The surface that this nanobody covered on its target, a DUF2190 family protein, was made of strands and loops. The strands contributed phenylalanine, valine and leucine side chains among a few polar ones, while the loops were rich in asparagine, serine and lysine. Every structure described here, like every gain or loss in binding, was a computational estimate rather than a measurement.

Target sequence: MAAAKANYWQRGETIDFFNNTNAKIEANTVVLLGKRIGIAGTDIQAKEVGTLHITGVYKFPKAASQAVTAGDLVYWDNSANNITTTESSNTLAGFAVEAADADDATVTVKINA

Starting nanobody: QVQLQESGGGLVQAGGSLRLSCTTSGFTSDYYTLSWFRQAPGEEREFVGEIQSTRGGTRYADSVKGRFTISRDNAKNTFYLQMNSLKTEDTAVYYCARLDYILFTESEDYYDPWGQGTQVTVSS

Modelled complex:
Amino acid sequence: MAAAKANYWQRGETIDFFNNTNAKIEANTVVLLGKRIGIAGTDIQAKEVGTLHITGVYKFPKAASQAVTAGDLVYWDNSANNITTTESSNTLAGFAVEAADADDATVTVKINA
Amino acid sequence: QVQLQESGGGLVQAGGSLRLSCTTSGFTSDYYTLSWFRQAPGEEREFVGEIQSTRGGTRYADSVKGRFTISRDNAKNTFYLQMNSLKTEDTAVYYCARLDYILFTESEDYYDPWGQGTQVTVSS
Repeated sequence: MAAAKANYWQRGETIDFFNNTNAKIEANTVVLLGKRIGIAGTDIQAKEVGTLHITGVYKFPKAASQAVTAGDLVYWDNSANNITTTESSNTLAGFAVEAADADDATVTVKINA
Repeated sequence: QVQLQESGGGLVQAGGSLRLSCTTSGFTSDYYTLSWFRQAPGEEREFVGEIQSTRGGTRYADSVKGRFTISRDNAKNTFYLQMNSLKTEDTAVYYCARLDYILFTESEDYYDPWGQGTQVTVSS
């Protein structure tokens, strides 16, 4: 049995995403891809293919009363609609690229890194 | 084929409790949101609450927060809506619905498929 091969396909900063819902997904919406997240690059019309960003640095709303240090792993809390330091029941988003104070409303995250 | 079926509706006195069930079958992905919606006569269908498949996290509309709880039993492929401290305003047909992709939304437009609904009537 010959060794399996992997052929180059694309750079992978974005992927195609089929919006299999009956409504538009607006640009910048956080979309869960199983154990990872993607960010809609444009509006993705119902039943159409659009683009998700799966890398990059994004500013997200942050959970209250949570301080973050640069390099900390952070998670997307889809129910609270924000980034949290709590791993349990949340989706790995990436790491904080700079510190955020407990009172800060946002955190800057390098996603899927 | 993905299917959802609600049960457990009925007549209950104000202040009482009722538990609805949503039995599921044919799910091919572990990554979804299961939500409850309700529709009162002459009203648009409104979001009641959701549960995330991956973490069991829940979220509720303000009108039911603190009174309603969504849970699941994986062994029975069933989701529950526990409704406590019921009010006459809670009278509606209750639906469960599924969203194949997990995103934050309260809009019914994203959900497919839907159950047939179960009637809840709260008398004064």

Residues are numbered sequentially along each chain, not by an antibody scheme. The binder made most of its contacts through its third hypervariable loop, CDR3, with support from CDR1 and CDR2. Each mutant was built on and compared with the reference, the best design so far, which was at first the starting nanobody.

With aspartate in place of Leu103, binding was expected to be far weaker than that of the reference. This CDR3 leucine had hydrogen-bonded through its backbone to target Asn78, and the mutant could not be placed reliably on the target. Aspartate offers the same backbone, so the likelier cause was a charge brought close to nonpolar surface.

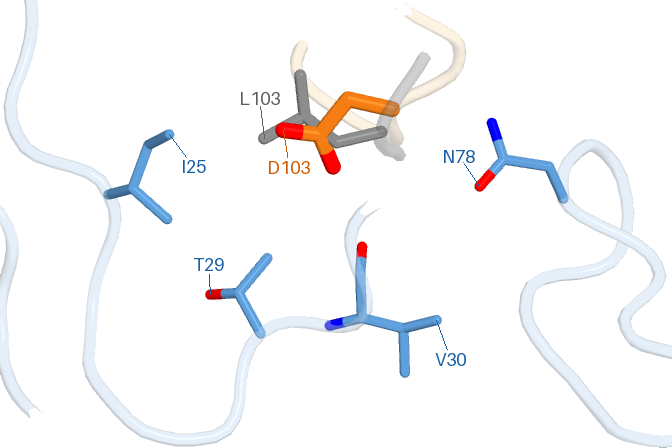
Aspartate (orange) in place of Leu103 (gray), laid onto the reference pose, with target Ile25, Thr29, Val30 and Asn78 in blue. These views use one predicted model apiece and draw its polar contacts as dashes; the discussion ignores those that don't recur across predictions.

In terms of predicted binding, methionine in place of Arg59 with arginine in place of Asp109 was a long step backward. Arg59, in CDR2, had rested against target Ser79, while Asp109, in CDR3, had only grazed target Asn22 and Ala23. No dependable pose emerged, and the removal of one charge could not be separated from the reversal of the other.

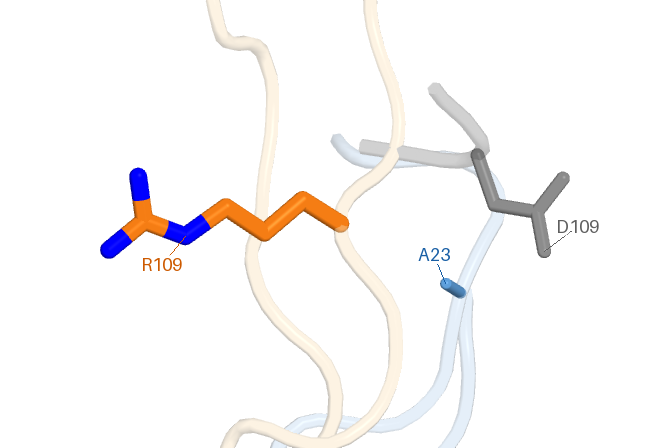
Arginine in place of Asp109, laid onto the reference pose beside target Ala23.

Histidine in place of Arg59 with tyrosine in place of Leu99 amounted to a large predicted setback. Leu99 of CDR3 had scarcely reached target Thr21. A bulky ring may have crowded that spot, or histidine may have fallen short of target Ser79, but the mutant's position was too uncertain to tell.

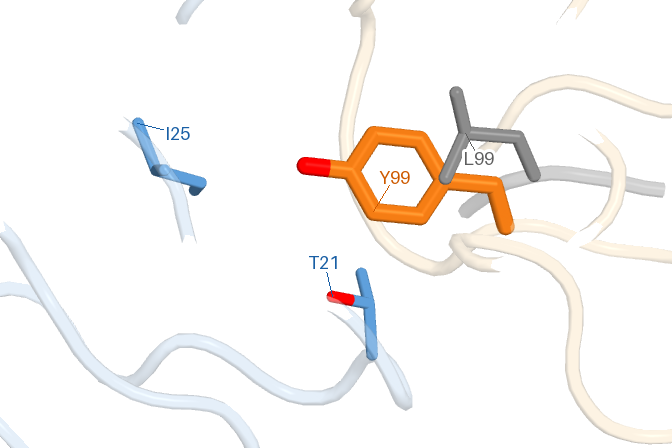
Tyrosine in place of Leu99, with target Thr21 and Ile25.

Introducing threonine in place of Arg59 and serine in place of Ile102 sharply lowered the computed affinity. Ile102 had lain against target Leu32 and Asn78 and formed a backbone-to-backbone hydrogen bond with the leucine. Small, polar serine would cover that leucine poorly, although the replacement at 59 may have shared responsibility for the lack of a settled pose.

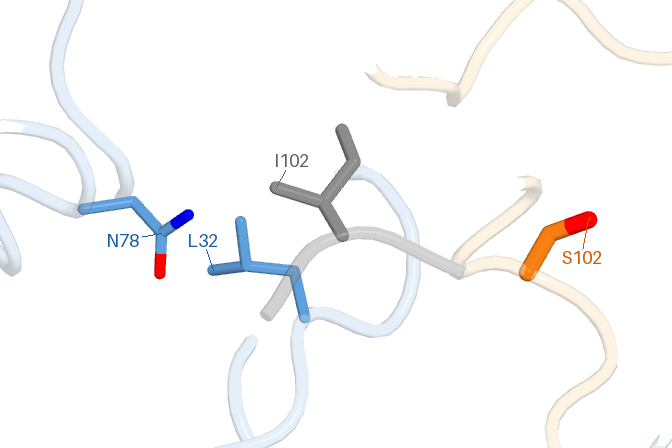
Serine in place of Ile102, overlaid on the reference pose with target Leu32 and Asn78.

Given arginine in place of Gln52 and serine in place of Phe104, binding was expected to be greatly diminished. Gln52 of CDR2 had brushed target Asn78 and Ser79, while Phe104 had leaned on target Asn81 and bonded to Asn78 through its backbone. The complex became ill defined, plausibly because of the added charge, the missing ring or both.

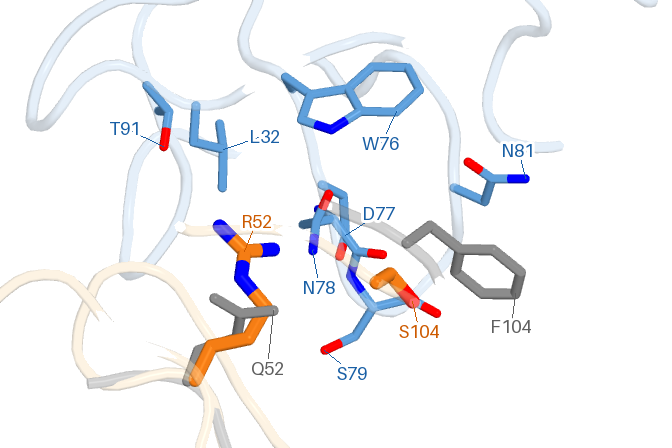
Serine in place of Phe104 and arginine in place of Gln52, overlaid on the reference pose near target Asn78, Ser79 and Asn81.

For the mutant with glutamate in place of Tyr110, much weaker binding was predicted. The CDR3 tyrosine had spread over target Thr21, Ala23 and Lys24 and hydrogen-bonded to the lysine's backbone. No convincing pose remained, suggesting that a carboxylate could not stand in for the ring, even with a lysine nearby.

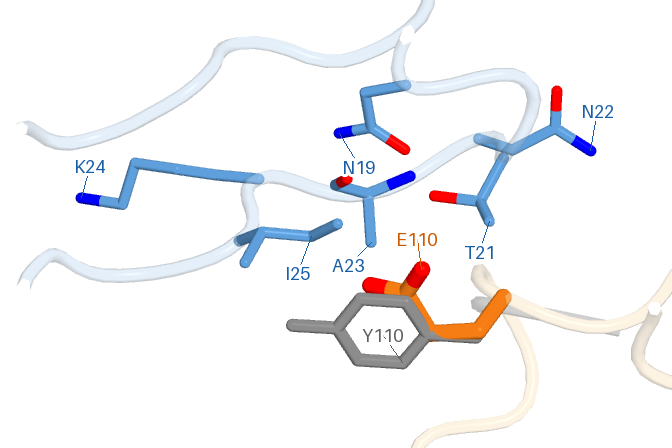
Glutamate in place of Tyr110, set on the reference pose with target Thr21, Ala23, Lys24 and Ile25.

Asparagine in place of both Phe104 and Asp109 was a major step backward in modelled binding. The first replacement removed the ring that had met target Asn81, and the second neutralized a charge near target Asn22 and Ala23, leaving no trustworthy pose. Both mutants lacking Phe104 had thus fared badly, though neither isolated its role.

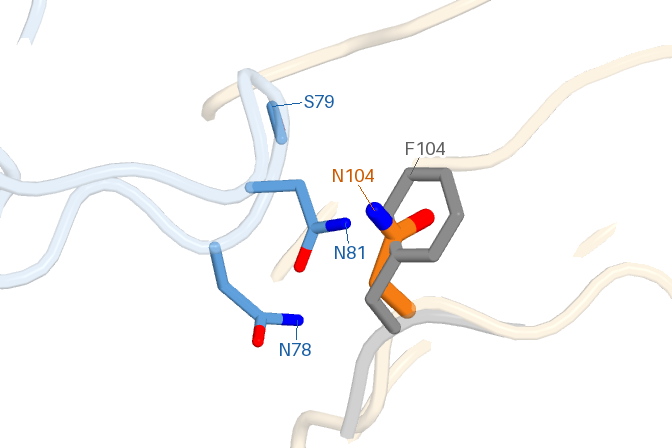
Asparagine in place of Phe104, set on the reference pose with target Asn78, Ser79 and Asn81.

The computed verdict on arginine in place of Tyr110 was a severe setback. Where tyrosine had covered target Thr21, Ala23 and Lys24, arginine gave no well-defined arrangement. Since both charges had now done poorly here, the patch seemed to call for a flat, largely nonpolar partner.

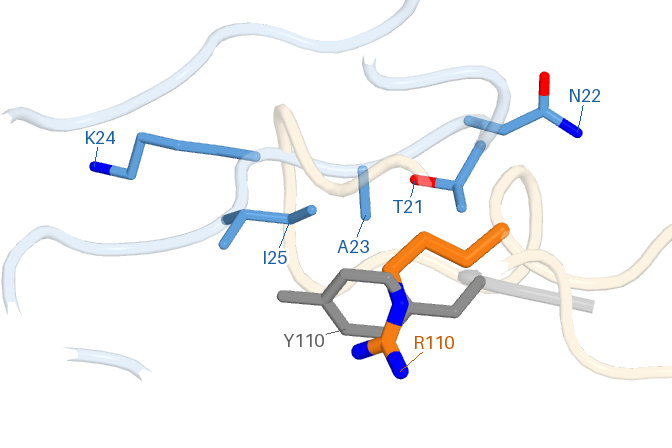
Arginine in place of Tyr110, laid onto the reference pose along target Thr21 to Ile25.

Putting tryptophan in place of Tyr101 and serine in place of Tyr110 greatly lowered the predicted affinity. Tyr101 had pressed against target Phe17 and Thr21 and hydrogen-bonded to the backbone of target Phe18. The mutant's placement was unresolved. Tryptophan may have been too large, but losing the ring at 110 could have sufficed.

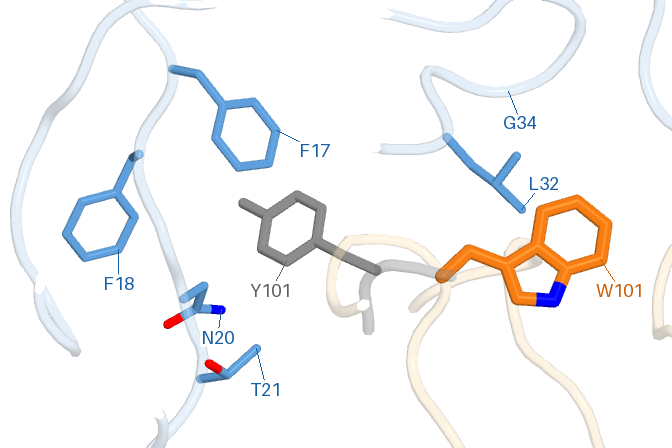
Tryptophan in place of Tyr101, with target Phe17, Phe18, Asn20 and Thr21.

Given tyrosine in place of Ile102 and isoleucine in place of Leu103, the expectation was diminished binding, though by less than in the preceding mutants. The original pair had made backbone hydrogen bonds to target Leu32 and Asn78, whereas the new pair found no secure pose. Both new side chains were largely hydrophobic, so shape probably mattered as well.

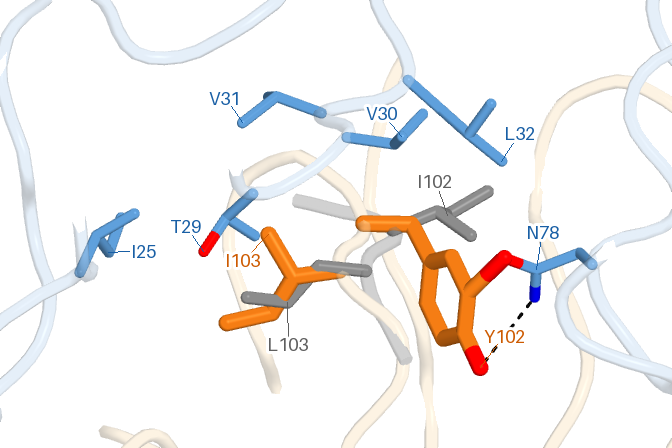
Tyrosine in place of Ile102 and isoleucine in place of Leu103, with target Ile25, Val31, Leu32 and Asn78.

With threonine in place of Gly57 and glutamine in place of Arg59, binding was expected to be far weaker. Both CDR2 residues had faced target Ser79, the glycine only loosely, and no reliable complex was obtained. Every mutant lacking Arg59 had done poorly, but each carried a second replacement, so the case for arginine stayed circumstantial.

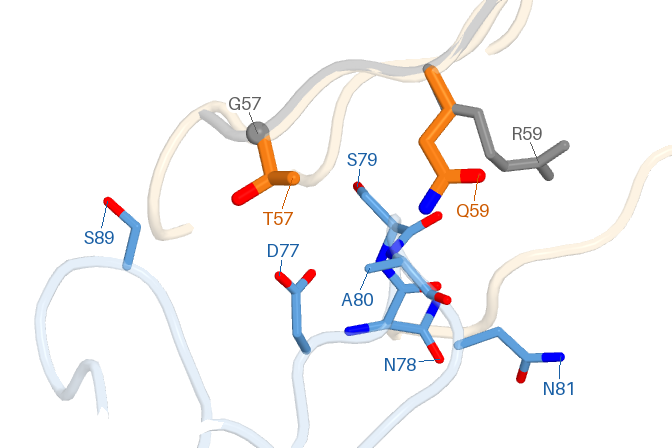
Threonine in place of Gly57 and glutamine in place of Arg59, overlaid on the reference pose near target Asn78, Ser79 and Ser89.

In terms of predicted binding, tyrosine in place of Arg55 was an improvement, and this mutant became the reference. The CDR2 arginine had touched target Ser89 and bonded to it through its backbone, whereas tyrosine lay across both Ser89 and Asn90. That hydrogen bond disappeared, as did the one from binder Phe104 to target Asn78, so the ring's broader contact with the loop apparently outweighed them.

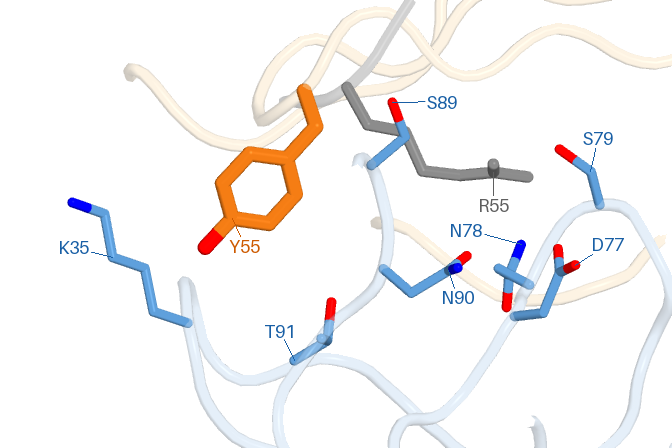
Tyrosine in place of Arg55, with target Lys35, Ser89 and Asn90.

Leucine in place of Thr33 with phenylalanine in place of Tyr110 amounted to a large predicted improvement, and both were carried forward. Phe110 gave up the hydrogen bond to target Lys24 but kept the packing on Thr21, Ala23 and Lys24 and extended it to Ile25, a natural partner for a nonpolar ring. Binder Asp100 also lost a hydrogen bond to target Asn20. Position 33, in CDR1, made no lasting target contact before or after, but an indirect contribution could not be excluded.

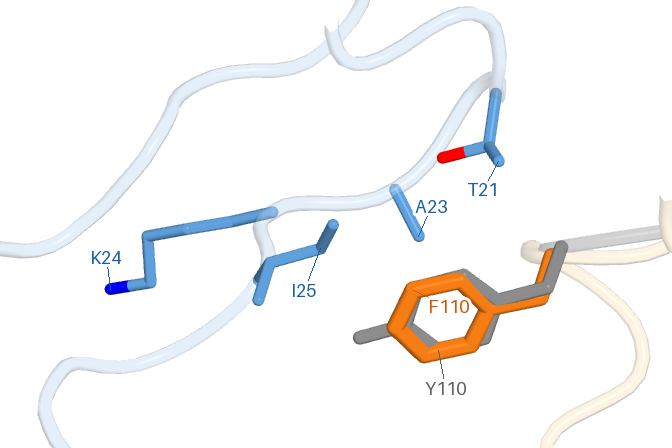
Phenylalanine in place of Tyr110, with target Thr21, Ala23, Lys24 and Ile25.

Introducing tyrosine in place of Leu103 steeply lowered the modelled affinity. In the current reference, the leucine nestled against target Ile25 and Val31 while its backbone bonded to Asn78. The mutant had no clear pose, perhaps because the long, rigid phenol did not fit that space.

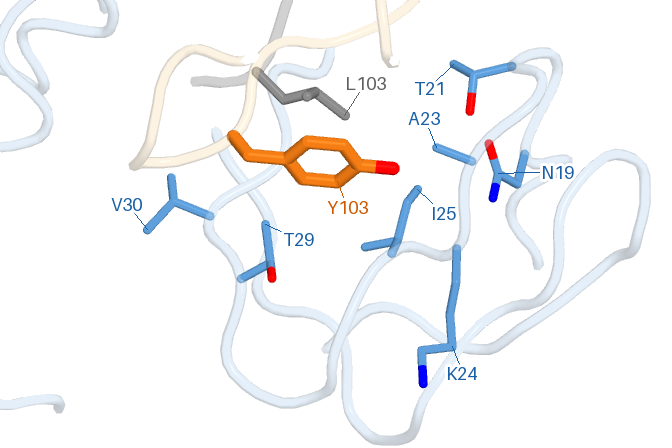
Tyrosine in place of Leu103, with target Ile25, Thr29 and Val30.

Given serine in place of Gly57 and phenylalanine in place of Tyr101, binding was expected to improve, and the pair joined the reference. Phe101 lacked the tyrosine's hydrogen bonds to the backbone of target Phe18 and Asn20, but retained Phe17 and Thr21 and reached Ile25. Ser57 only skimmed target Ser79 and Ser89, and binder Leu103 gained contact with target Thr29. Closer nonpolar packing was a plausible explanation, although neither replacement was tested alone.

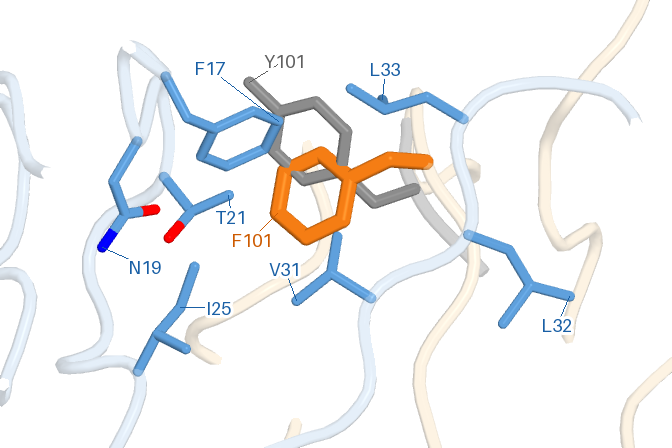
Phenylalanine in place of Tyr101, with target Phe17, Thr21 and Ile25.

For phenylalanine in place of Leu103 with valine in place of Phe110, the prediction was much weaker binding. Phe103 touched target Ile25, Thr29 and Val31 but lost the backbone bond to Asn78, while the small Val110 kept target Thr21 and let go of Ala23 and Ile25. Binder Asp109 lost its hold on target Asn22 and Ala23, and binder Phe101 exchanged target Ile25 for Asn20. Although binder Phe104 regained its bond to Asn78, CDR3 as a whole appeared less well seated.

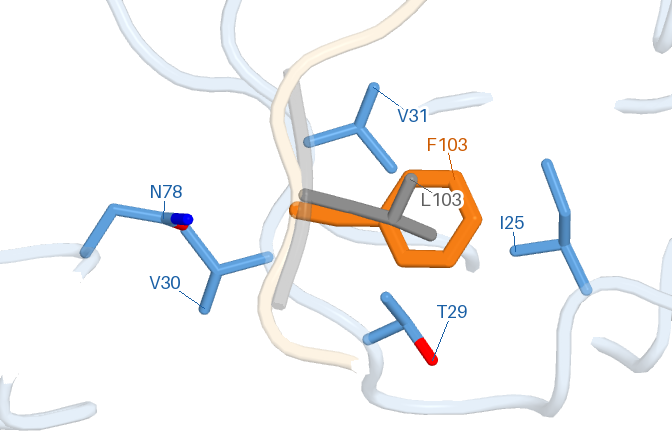
Phenylalanine in place of Leu103, with target Ile25, Thr29, Val31 and Asn78.

Threonine in place of Ser57 with arginine in place of Ile102 was a large step backward in computed binding. Ser57 had lightly met target Ser79 and Ser89, Ile102 had held target Leu32 and Asn78, and the mutant could not be positioned with confidence. A charge beside Leu32 was a likely liability, though threonine at 57 had also appeared in an earlier poor mutant.

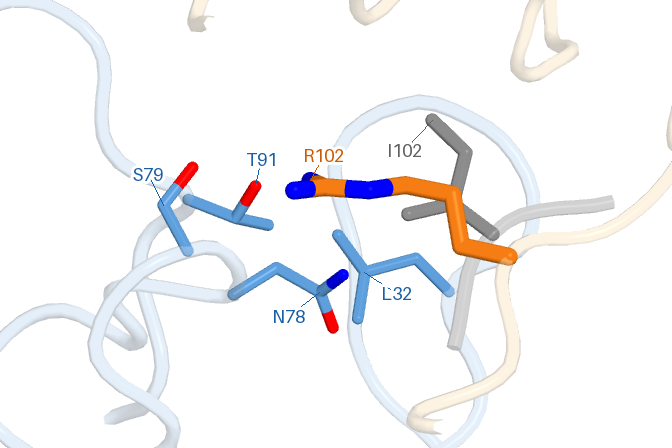
Arginine in place of Ile102, laid onto the reference pose with target Leu32, Asn78, Ser79 and Thr91.

The best design of the series therefore carried Leu33, Tyr55, Ser57, Phe101 and Phe110. It was predicted to bind far better than the starting nanobody, through a confidently modelled interface.

Final nanobody: QVQLQESGGGLVQAGGSLRLSCTTSGFTSDYYLLSWFRQAPGEEREFVGEIQSTYGSTRYADSVKGRFTISRDNAKNTFYLQMNSLKTEDTAVYYCARLDFILFTESEDFYDPWGQGTQVTVSS

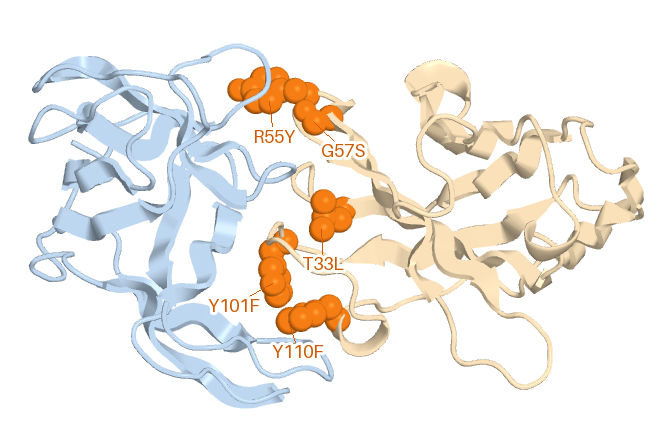
The whole final complex, with the target pale blue, the binder pale orange and the side chains that differ from the start as orange spheres.

The predictions favored a binder whose CDR3 laid well-fitted hydrophobic side chains on this target. Phenylalanines at 101 and 110 converged on target Thr21 and Ile25, the first also covering Phe17 and the second Ala23. Isoleucine at 102 met target Leu32, leucine at 103 met Ile25 and Thr29, and phenylalanine at 104 met Asn81. Backbone hydrogen bonds tied binder positions 102, 103 and 109 to target Leu32, Asn78 and Asn22, respectively. Around this core, the favored design set Tyr31 against target Gly34 and Tyr55 against target Ser89, with Gln52 hydrogen-bonded to target Ser79 and Arg59 resting on the same serine.

The predictions most clearly disfavored charge at 110 and aspartate or tyrosine at 103. Paired replacements argued less directly against shrinking 104 or 110 and against giving up Ile102 or Arg59. They did not demand that every hydrogen bond be kept, since each predicted gain surrendered some while extending the packing against the target.